Mutating an antibody Fv against an SRPBCC family protein

The target is an SRPBCC family protein from Bacteroidota, and the sequence here may be one domain of it. Its site spans helices, strands and loops, mixing acidic side chains with small nonpolar patches and exposed backbone.

Target sequence: MTEIKSNKSCITMPISEVYAYLSVPANYEVLMPSTVRSFIATDDSATLDIQGLGSVVLAITERNEPTNIVMLPQNKVPFKFDLQWHLKSLSENETEVQAVINAELNFMMKMMAEKLLTDFLNVQVHKLSGHLK

Starting antibody: VH: EVQLQESGPSLVKPSQTLSLTCSVTGDSVTDDQWSWIRKFPGNKLEYMGYIGPRGSTYYHPSLKSRISITRDTSKNQHYLQLSSVTTEDTATYYCANHRFTYWGEGTLVTVSA VL: DIVLTQSPATLSVTPGDSVSLSCRASQSVSNQLHWYQQKSHESPRLLIKYASFRASGIPSRFSGSGSGTDFTLSINSVETEDFGMYFCQQRHGSSYTFGGGTKLEIK

Here is the predicted structure of the unmutated complex.
Amino acid sequence: MTEIKSNKSCITMPISEVYAYLSVPANYEVLMPSTVRSFIATDDSATLDIQGLGSVVLAITERNEPTNIVMLPQNKVPFKFDLQWHLKSLSENETEVQAVINAELNFMMKMMAEKLLTDFLNVQVHKLSGHLK
Amino acid sequence: EVQLQESGPSLVKPSQTLSLTCSVTGDSVTDDQWSWIRKFPGNKLEYMGYIGPRGSTYYHPSLKSRISITRDTSKNQHYLQLSSVTTEDTATYYCANHRFTYWGEGTLVTVSA
Amino acid sequence: DIVLTQSPATLSVTPGDSVSLSCRASQSVSNQLHWYQQKSHESPRLLIKYASFRASGIPSRFSGSGSGTDFTLSINSVETEDFGMYFCQQRHGSSYTFGGGTKLEIK
Repeated sequence: MTEIKSNKSCITMPISEVYAYLSVPANYEVLMPSTVRSFIATDDSATLDIQGLGSVVLAITERNEPTNIVMLPQNKVPFKFDLQWHLKSLSENETEVQAVINAELNFMMKMMAEKLLTDFLNVQVHKLSGHLK
Repeated sequence: EVQLQESGPSLVKPSQTLSLTCSVTGDSVTDDQWSWIRKFPGNKLEYMGYIGPRGSTYYHPSLKSRISITRDTSKNQHYLQLSSVTTEDTATYYCANHRFTYWGEGTLVTVSA
Repeated sequence: DIVLTQSPATLSVTPGDSVSLSCRASQSVSNQLHWYQQKSHESPRLLIKYASFRASGIPSRFSGSGSGTDFTLSINSVETEDFGMYFCQQRHGSSYTFGGGTKLEIK
């Protein structure tokens, strides 16, 4: 199991407000990098069309308010993984966020995919900080 | 500061297509979700749908057969089309950003013979 | 669709009164509930986001509470500029809906 972490970012916003934003799959559309060609959300899931990888249906399967959200693929994917958001209150109006992918990658996949997945997560964290200013 | 402005005809005949433009300044139409909302004469608000940063759309189910939201990224505009209108589509039409922190001024569209 | 029921439909008050407006959801929306004010001939203005957080520039006399299905907007000491329509909106999932509104009017 390979753990891929985004940069940590500090958002000047209460943790419960950041959590509430990340609890809605439709909100993730504005966080996606350009490699995501299309994005369609339901109440608990999002379908992403990722350039070079194909369609992934991610659902929020755990809602551990206010600190953690866990997403799992609902369709057949090339490797098993989860995507998690971790939130930590630094003060009443400051929240630290980090996105994490835990993936079953063999050595070859790891060498090819680790940077791409890290960049994917870092774009989301960067855009989240911009939207929640 | 983000600013939104609706424009288009104020009078549309029944069975025609209502077409409105939302002009966006202070942000890029490709950087957010952009919504259309309407207010009926009885002060009832109805969410119509949005267009996302990649051109994907969501439409309220009650309008799905008649609504189209599109964009022109070079003009930084997005557009509402509502086909086969009736007098019941008479409303003030608004555009708004993803978090509904910015709204246009609204434009009244009357559907009348 | 999640139905939002606002009550009362009309609330007549004198400036200086304190009031509470109700919004009830047909199913849980967690804290994905927002409040808007709309004065005559103006666009809606976001007042309260996520049930309890005042939007930027909103006076402290406005406050929100609740979660799940029952939500309240409170206005302490109503001022003359506060008269108008108040709407709740849910944004749970991708389907957004508005309540029917409460009209706050001068007695």

Structures and binding changes alike are computed predictions of each variant's interface, not measurements. Numbering runs sequentially along each chain rather than by an antibody scheme. Antibody residues are marked VH or VL, and all others belong to the target. Each design is made from, and compared with, the best so far, called the baseline.

The first design puts arginine in place of VL His92 and serine in place of VL Gly93, both in CDR-L3. The original residues only graze Asp43. The pair is expected to enhance affinity and becomes the baseline. VL Arg92 forms a salt bridge with Asp44 and a hydrogen bond to the Asp43 backbone, while VL Ser93 hydrogen-bonds to Asp43. A positive charge and a hydroxyl plausibly suit this acidic loop, despite the nearby Arg63, though their contributions cannot be separated here.

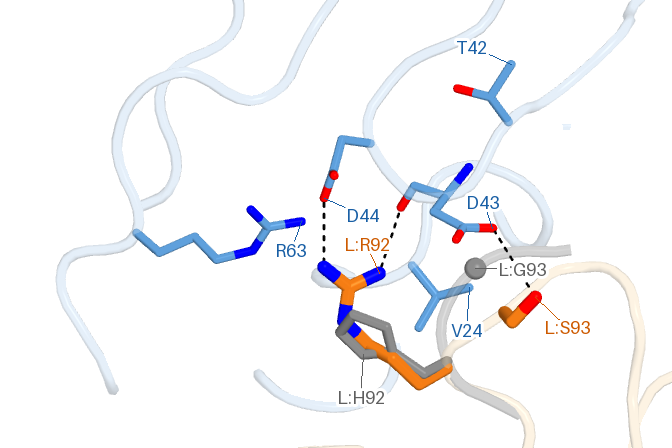
VL His92 to arginine and VL Gly93 to serine, with old side chains gray, new ones orange, and target residues including Asp43, Asp44 and Arg63 blue. Only one of the repeated predictions is pictured each time, with dashes for its possible hydrogen bonds; the discussion ignores those that don't recur across predictions.

The second design has leucine in place of VH Gln33 in CDR-H1 and alanine in place of VH Pro53 in CDR-H2. The glutamine hydrogen-bonds to Glu29 and the Ala26 backbone, and the proline rests against Glu29 and Val30. Binding is predicted to diminish, so the baseline stands. Both new residues lie against Glu29, and the backbone at VH Ala53 and VH Arg54 hydrogen-bonds to it. In this setting, those gains may not repay the loss of the glutamine's polar contacts.

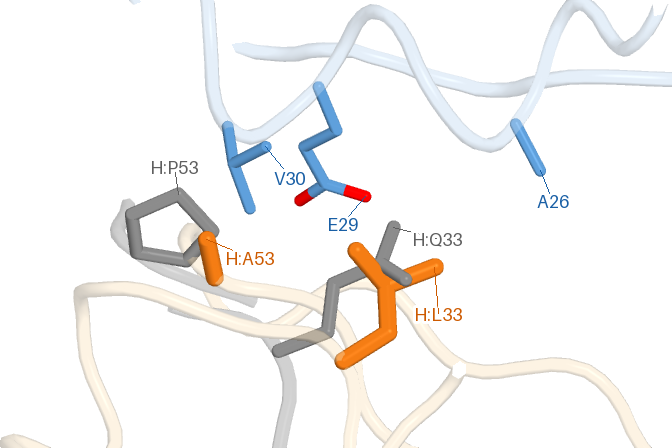
VH Gln33 to leucine and VH Pro53 to alanine, with target Ala26, Glu29 and Val30.

Next, leucine in place of VH Gln33 comes with lysine in place of VL Arg92, changing the partners of Glu29 and Asp44. This combination is expected to reduce affinity and is dropped. The leucine meets Glu29 and Val30 without hydrogen bonds, the lysine hardly reaches Asp43, and VL Ser93 loses its bond to that residue. Polar contacts disappear in both regions, so either mutation could be responsible.

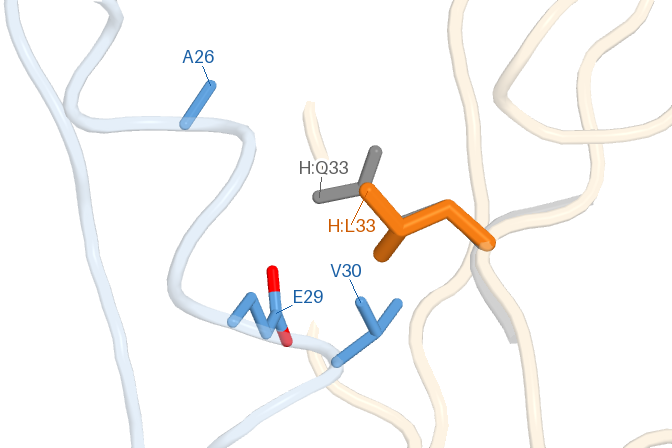
VH Gln33 to leucine, beside target Ala26, Glu29 and Val30.

The fourth design has only alanine in place of VH Pro53, removing the ring that sits on Glu29 and Val30. Predicted binding is about the same, and the proline stays. Backbone hydrogen bonds to Glu29 appear, as befits replacing a residue that has no amide hydrogen, and VH Arg54 gains a salt bridge to Glu29. Losing the proline's packing and the VL Ser93 bond to Asp43 may offset these.

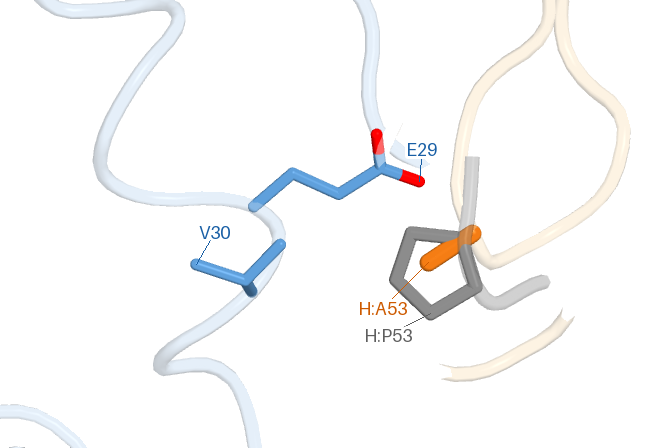
VH Pro53 to alanine, with target Glu29 and Val30.

The fifth design combines valine in place of VH Asp31, threonine in place of VH Asp32, leucine in place of VL Lys49 and threonine in place of VL Ser94. The CDR-H1 aspartates skim Val30 and His131, the framework lysine forms a salt bridge with Glu17, and the CDR-L3 serine bonds through its backbone to Asp43. Together the mutations are predicted to diminish binding, and none is kept. VL Thr94 adds contacts with Thr42 and Asp43, but VL Leu49 scarcely meets Glu17. VH Arg99 pairs with Glu17 instead and releases the His131 backbone, while VH His98 loses its bond to Asn27. Removing the lysine's charge is a plausible cause, though it is not tested alone.

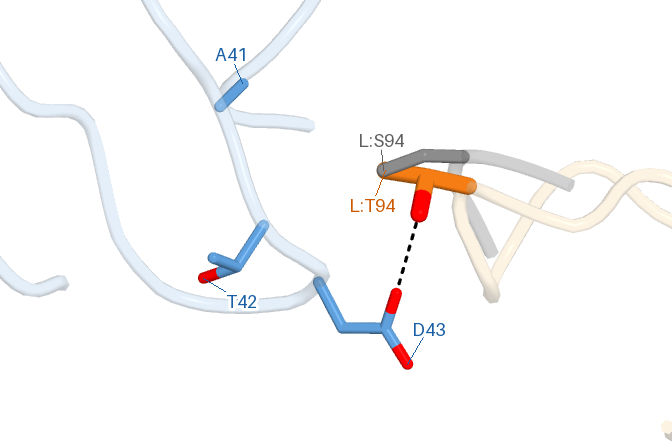
VL Ser94 to threonine, near target Ala41, Thr42 and Asp43.

In CDR-H2, the sixth design puts tyrosine in place of both VH Arg54 and VH Ser56. The arginine lies against Met32 and hydrogen-bonds to the backbone of Glu29, Met32, Pro33 and Val36, whereas the serine only brushes Glu29, Ser38 and Phe39. The change is expected to reduce affinity sharply and is discarded. The complex cannot be modelled with confidence, so there are no new contacts to interpret. Perhaps a bulky ring cannot replace a flexible, positive side chain among backbone carbonyls, but the second tyrosine may also matter.

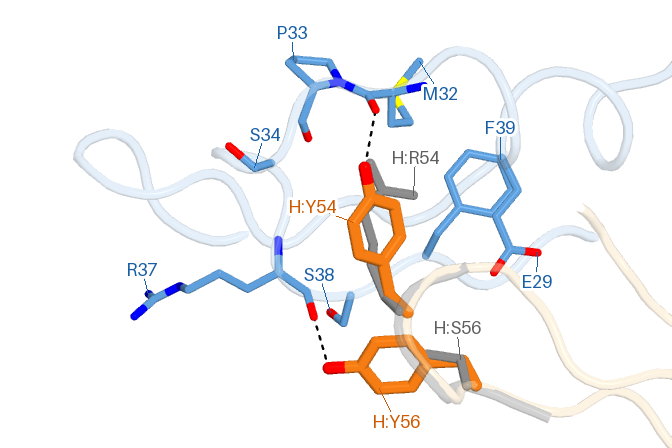
VH Arg54 and VH Ser56 to tyrosine, with target residues including Glu29, Met32, Pro33 and Phe39.

The seventh design has lysine in place of VL Ser52, a CDR-L2 residue with no consistent target contact. Expected affinity is essentially unchanged, and the serine is retained. The lysine finds no lasting partner either, probably because it is too far from the target.

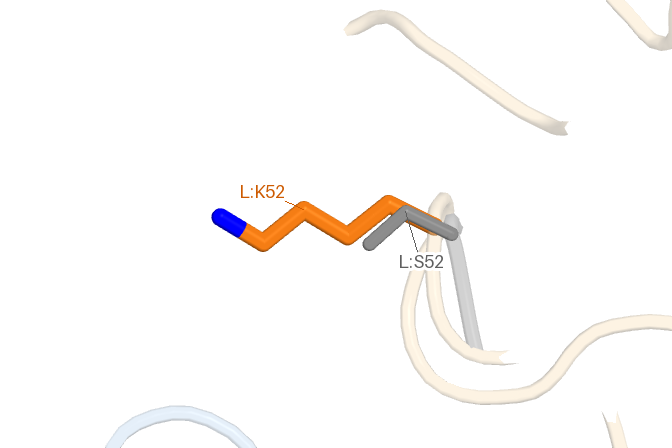
VL Ser52 to lysine, with no target residue near enough to draw.

The eighth design puts leucine in place of VL Ser94, whose backbone bonds to Asp43. This mutation is predicted to boost binding and joins the baseline. The leucine keeps that bond and settles against Ala41 and Thr42. Elsewhere, VL Gln32 gains a hydrogen bond to Ser23, while VH Arg99 and VL Tyr50 lose their packing against Tyr21. The benefit may come from covering the small nonpolar patch beside the acidic loop residues.

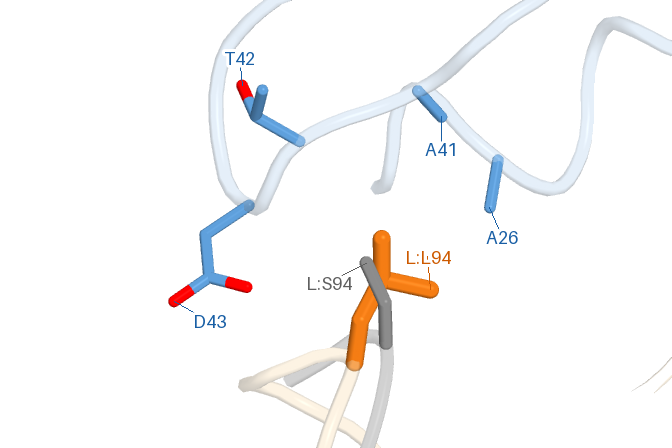
VL Ser94 to leucine, with target Ala26, Ala41, Thr42 and Asp43.

Now consider lysine in place of VH Arg54, the donor to the target backbone from Glu29 to Val36. Predicted binding holds level, and the baseline keeps arginine. Lysine gives up the bond to Glu29 but preserves those to Met32, Pro33 and Val36, suggesting that either long, positive side chain can serve.

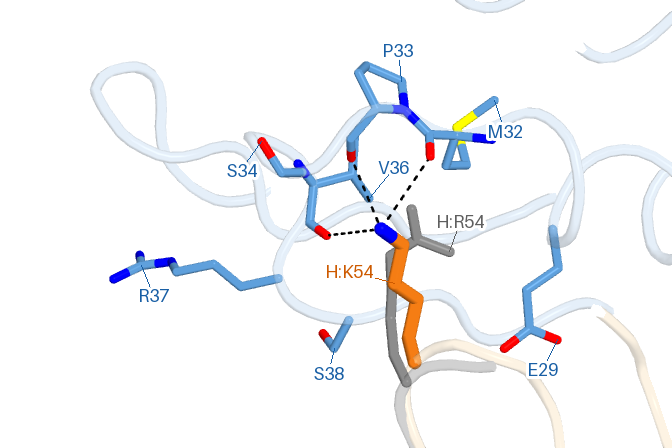
VH Arg54 to lysine, with target residues including Glu29, Met32, Pro33 and Val36.

The tenth design has leucine in place of VH Tyr50, a CDR-H2 residue in faint contact with Ala26, Glu29 and Ala41. Little change in affinity is expected, and the mutation is not adopted. The leucine makes no stable contact. VH His98 trades its Asn27 bond for contact with Val30, and VL Leu94 lifts off Ala41 and Thr42. The contacts do not explain why these losses cost so little.

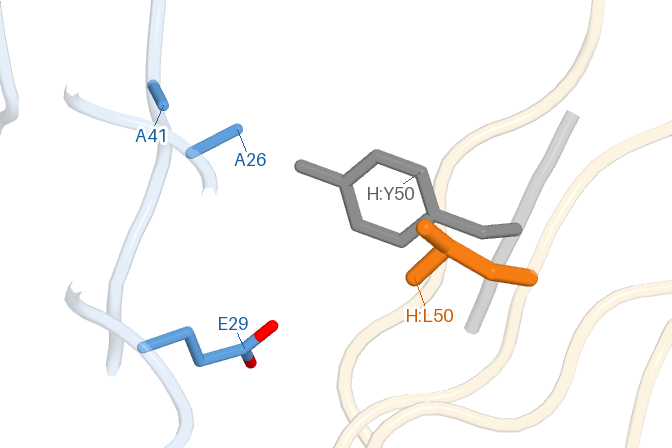
VH Tyr50 to leucine, near target Ala26, Glu29 and Ala41.

The eleventh design pairs threonine in place of VH Asp31, which grazes Val30, with methionine in place of VL Leu94, which covers Ala41 and Thr42. Binding is predicted to stay much the same, so neither is carried forward. Each new residue repeats its predecessor's contacts, which suggests that methionine covers the patch about as well as leucine.

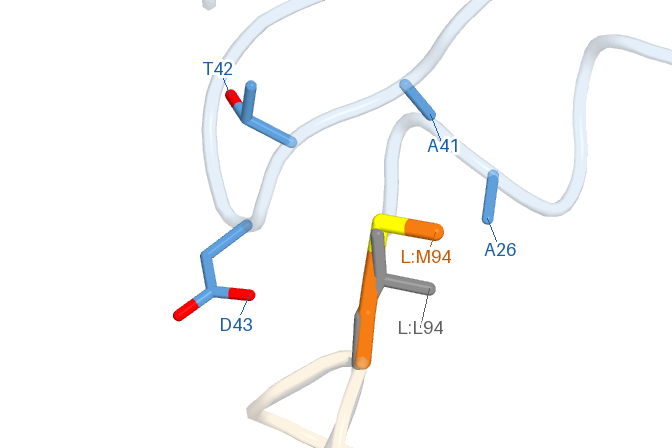
VL Leu94 to methionine, with target Ala26, Ala41, Thr42 and Asp43.

In CDR-H3, the twelfth design puts tyrosine in place of VH His98, which hydrogen-bonds to Tyr21 and Asn27. The swap is expected to reduce affinity, and histidine stays. Tyrosine still leans on Asn27 but makes neither bond, probably because its larger ring cannot position a polar group where histidine does.

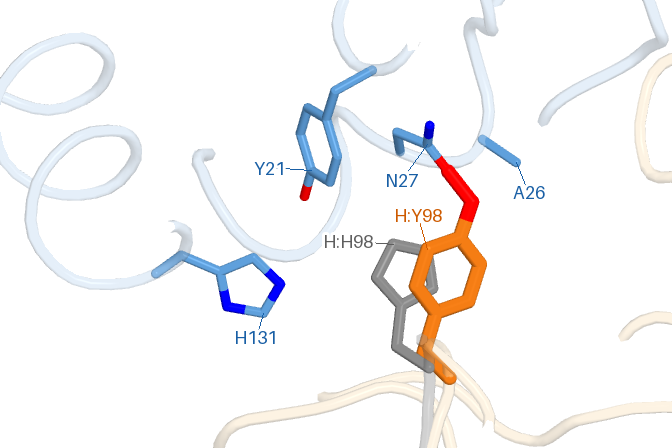
VH His98 to tyrosine, with target Tyr21, Ala26, Asn27 and His131.

The thirteenth design has lysine in place of VH Arg54, which holds the backbone around Pro33, and aspartate in place of VL Leu94, which rests on Ala41 and Thr42. Binding is predicted to diminish greatly, and the baseline stands. VL Asp94 keeps the backbone bond but loses the packing and brings a negative charge close to Asp43. VL Ser93 loses its bond there, and VH Lys54 bonds only to Pro33. Since the lysine alone is neutral on this baseline, repulsion and lost packing at the aspartate are the likely causes.

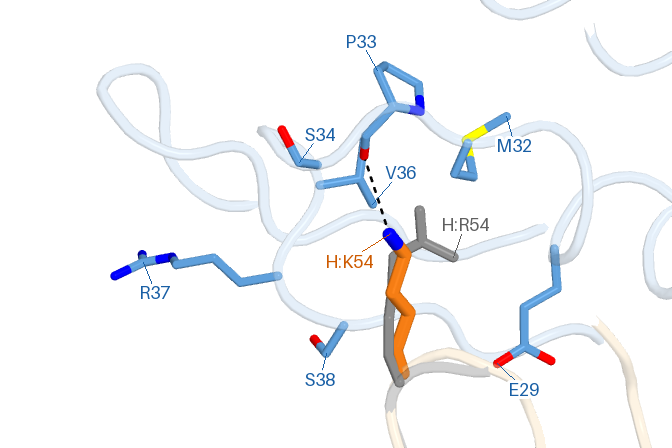
VH Arg54 to lysine, beside target residues including Met32, Pro33 and Val36.

The fourteenth design combines leucine in place of VH Gln33, alanine in place of VH Pro53, lysine in place of VH Arg54 and leucine in place of VH Arg99. The first three original residues engage the stretch from Ala26 to Val36, while VH Arg99, in CDR-H3, bonds to the His131 backbone. The set is expected to enhance affinity and becomes the baseline. VH Leu33, VH Ala53 and VH Lys54 all press against Glu29, the latter two also bonding to it through their backbone. The lysine bonds to the backbone of Pro33 and Val36 and lies along Val36, Ser38 and Phe39, and VH Leu99 sits against Tyr21. Three of these mutations appear earlier in neutral or unfavorable designs, so the gain may reflect the new nonpolar contact with Tyr21, a joint refitting around Glu29, or both.

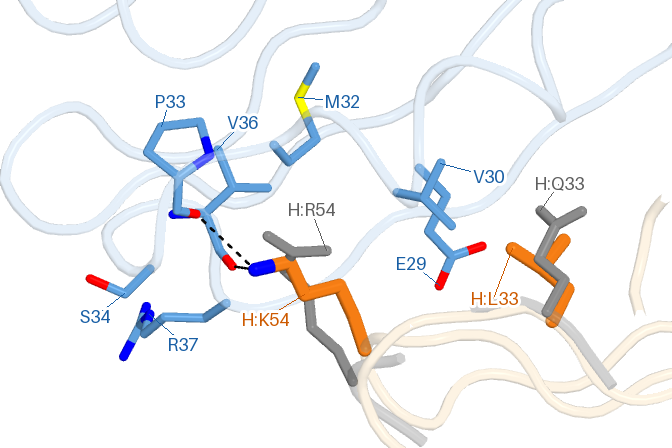
VH Arg54 to lysine and VH Gln33 to leucine, with target residues including Glu29, Val30, Pro33 and Val36.

This design is the best overall, with a confidently modelled interface and predicted binding far better than the start. It carries VH Leu33, Ala53, Lys54 and Leu99, and VL Arg92, Ser93 and Leu94.

Final antibody: VH: EVQLQESGPSLVKPSQTLSLTCSVTGDSVTDDLWSWIRKFPGNKLEYMGYIGAKGSTYYHPSLKSRISITRDTSKNQHYLQLSSVTTEDTATYYCANHLFTYWGEGTLVTVSA VL: DIVLTQSPATLSVTPGDSVSLSCRASQSVSNQLHWYQQKSHESPRLLIKYASFRASGIPSRFSGSGSGTDFTLSINSVETEDFGMYFCQQRRSLSYTFGGGTKLEIK

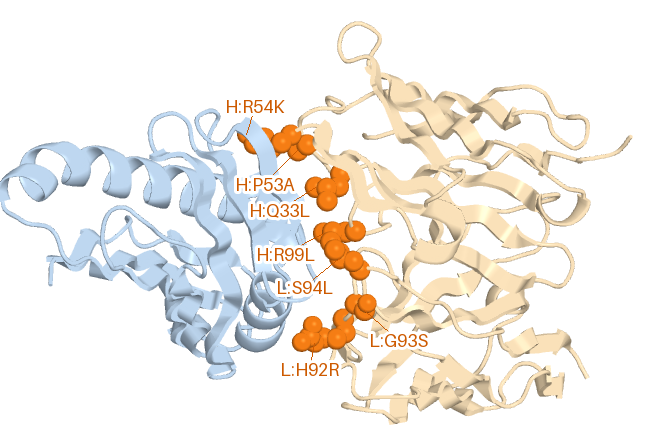
The whole final complex, with the target pale blue, the antibody pale orange and side chains that differ from the start as orange spheres.

On the VL side, the predictions favor arginine at 92 and serine at 93 against Asp43 and Asp44, with leucine or methionine at 94 over Ala41 and Thr42. They also favor keeping VL Lys49 opposite Glu17. VL Tyr50 and VL Phe53 supply aromatic packing around that residue, and VL Gln32 bonds to the Ala20 backbone, though these three are never varied.

On the VH side, the predictions favor a long, positive side chain at 54 for the backbone near Pro33 and Val36, and histidine at 98 beside Asn27. VH Leu33, Ala53, Lys54 and Leu99 are favored as a set, facing Glu29 and Tyr21. The predictions argue against an acid at VL 94, tyrosine at VH 98, paired tyrosines at VH 54 and 56, and giving up the hydrogen bonds of VH Gln33 without the accompanying mutations.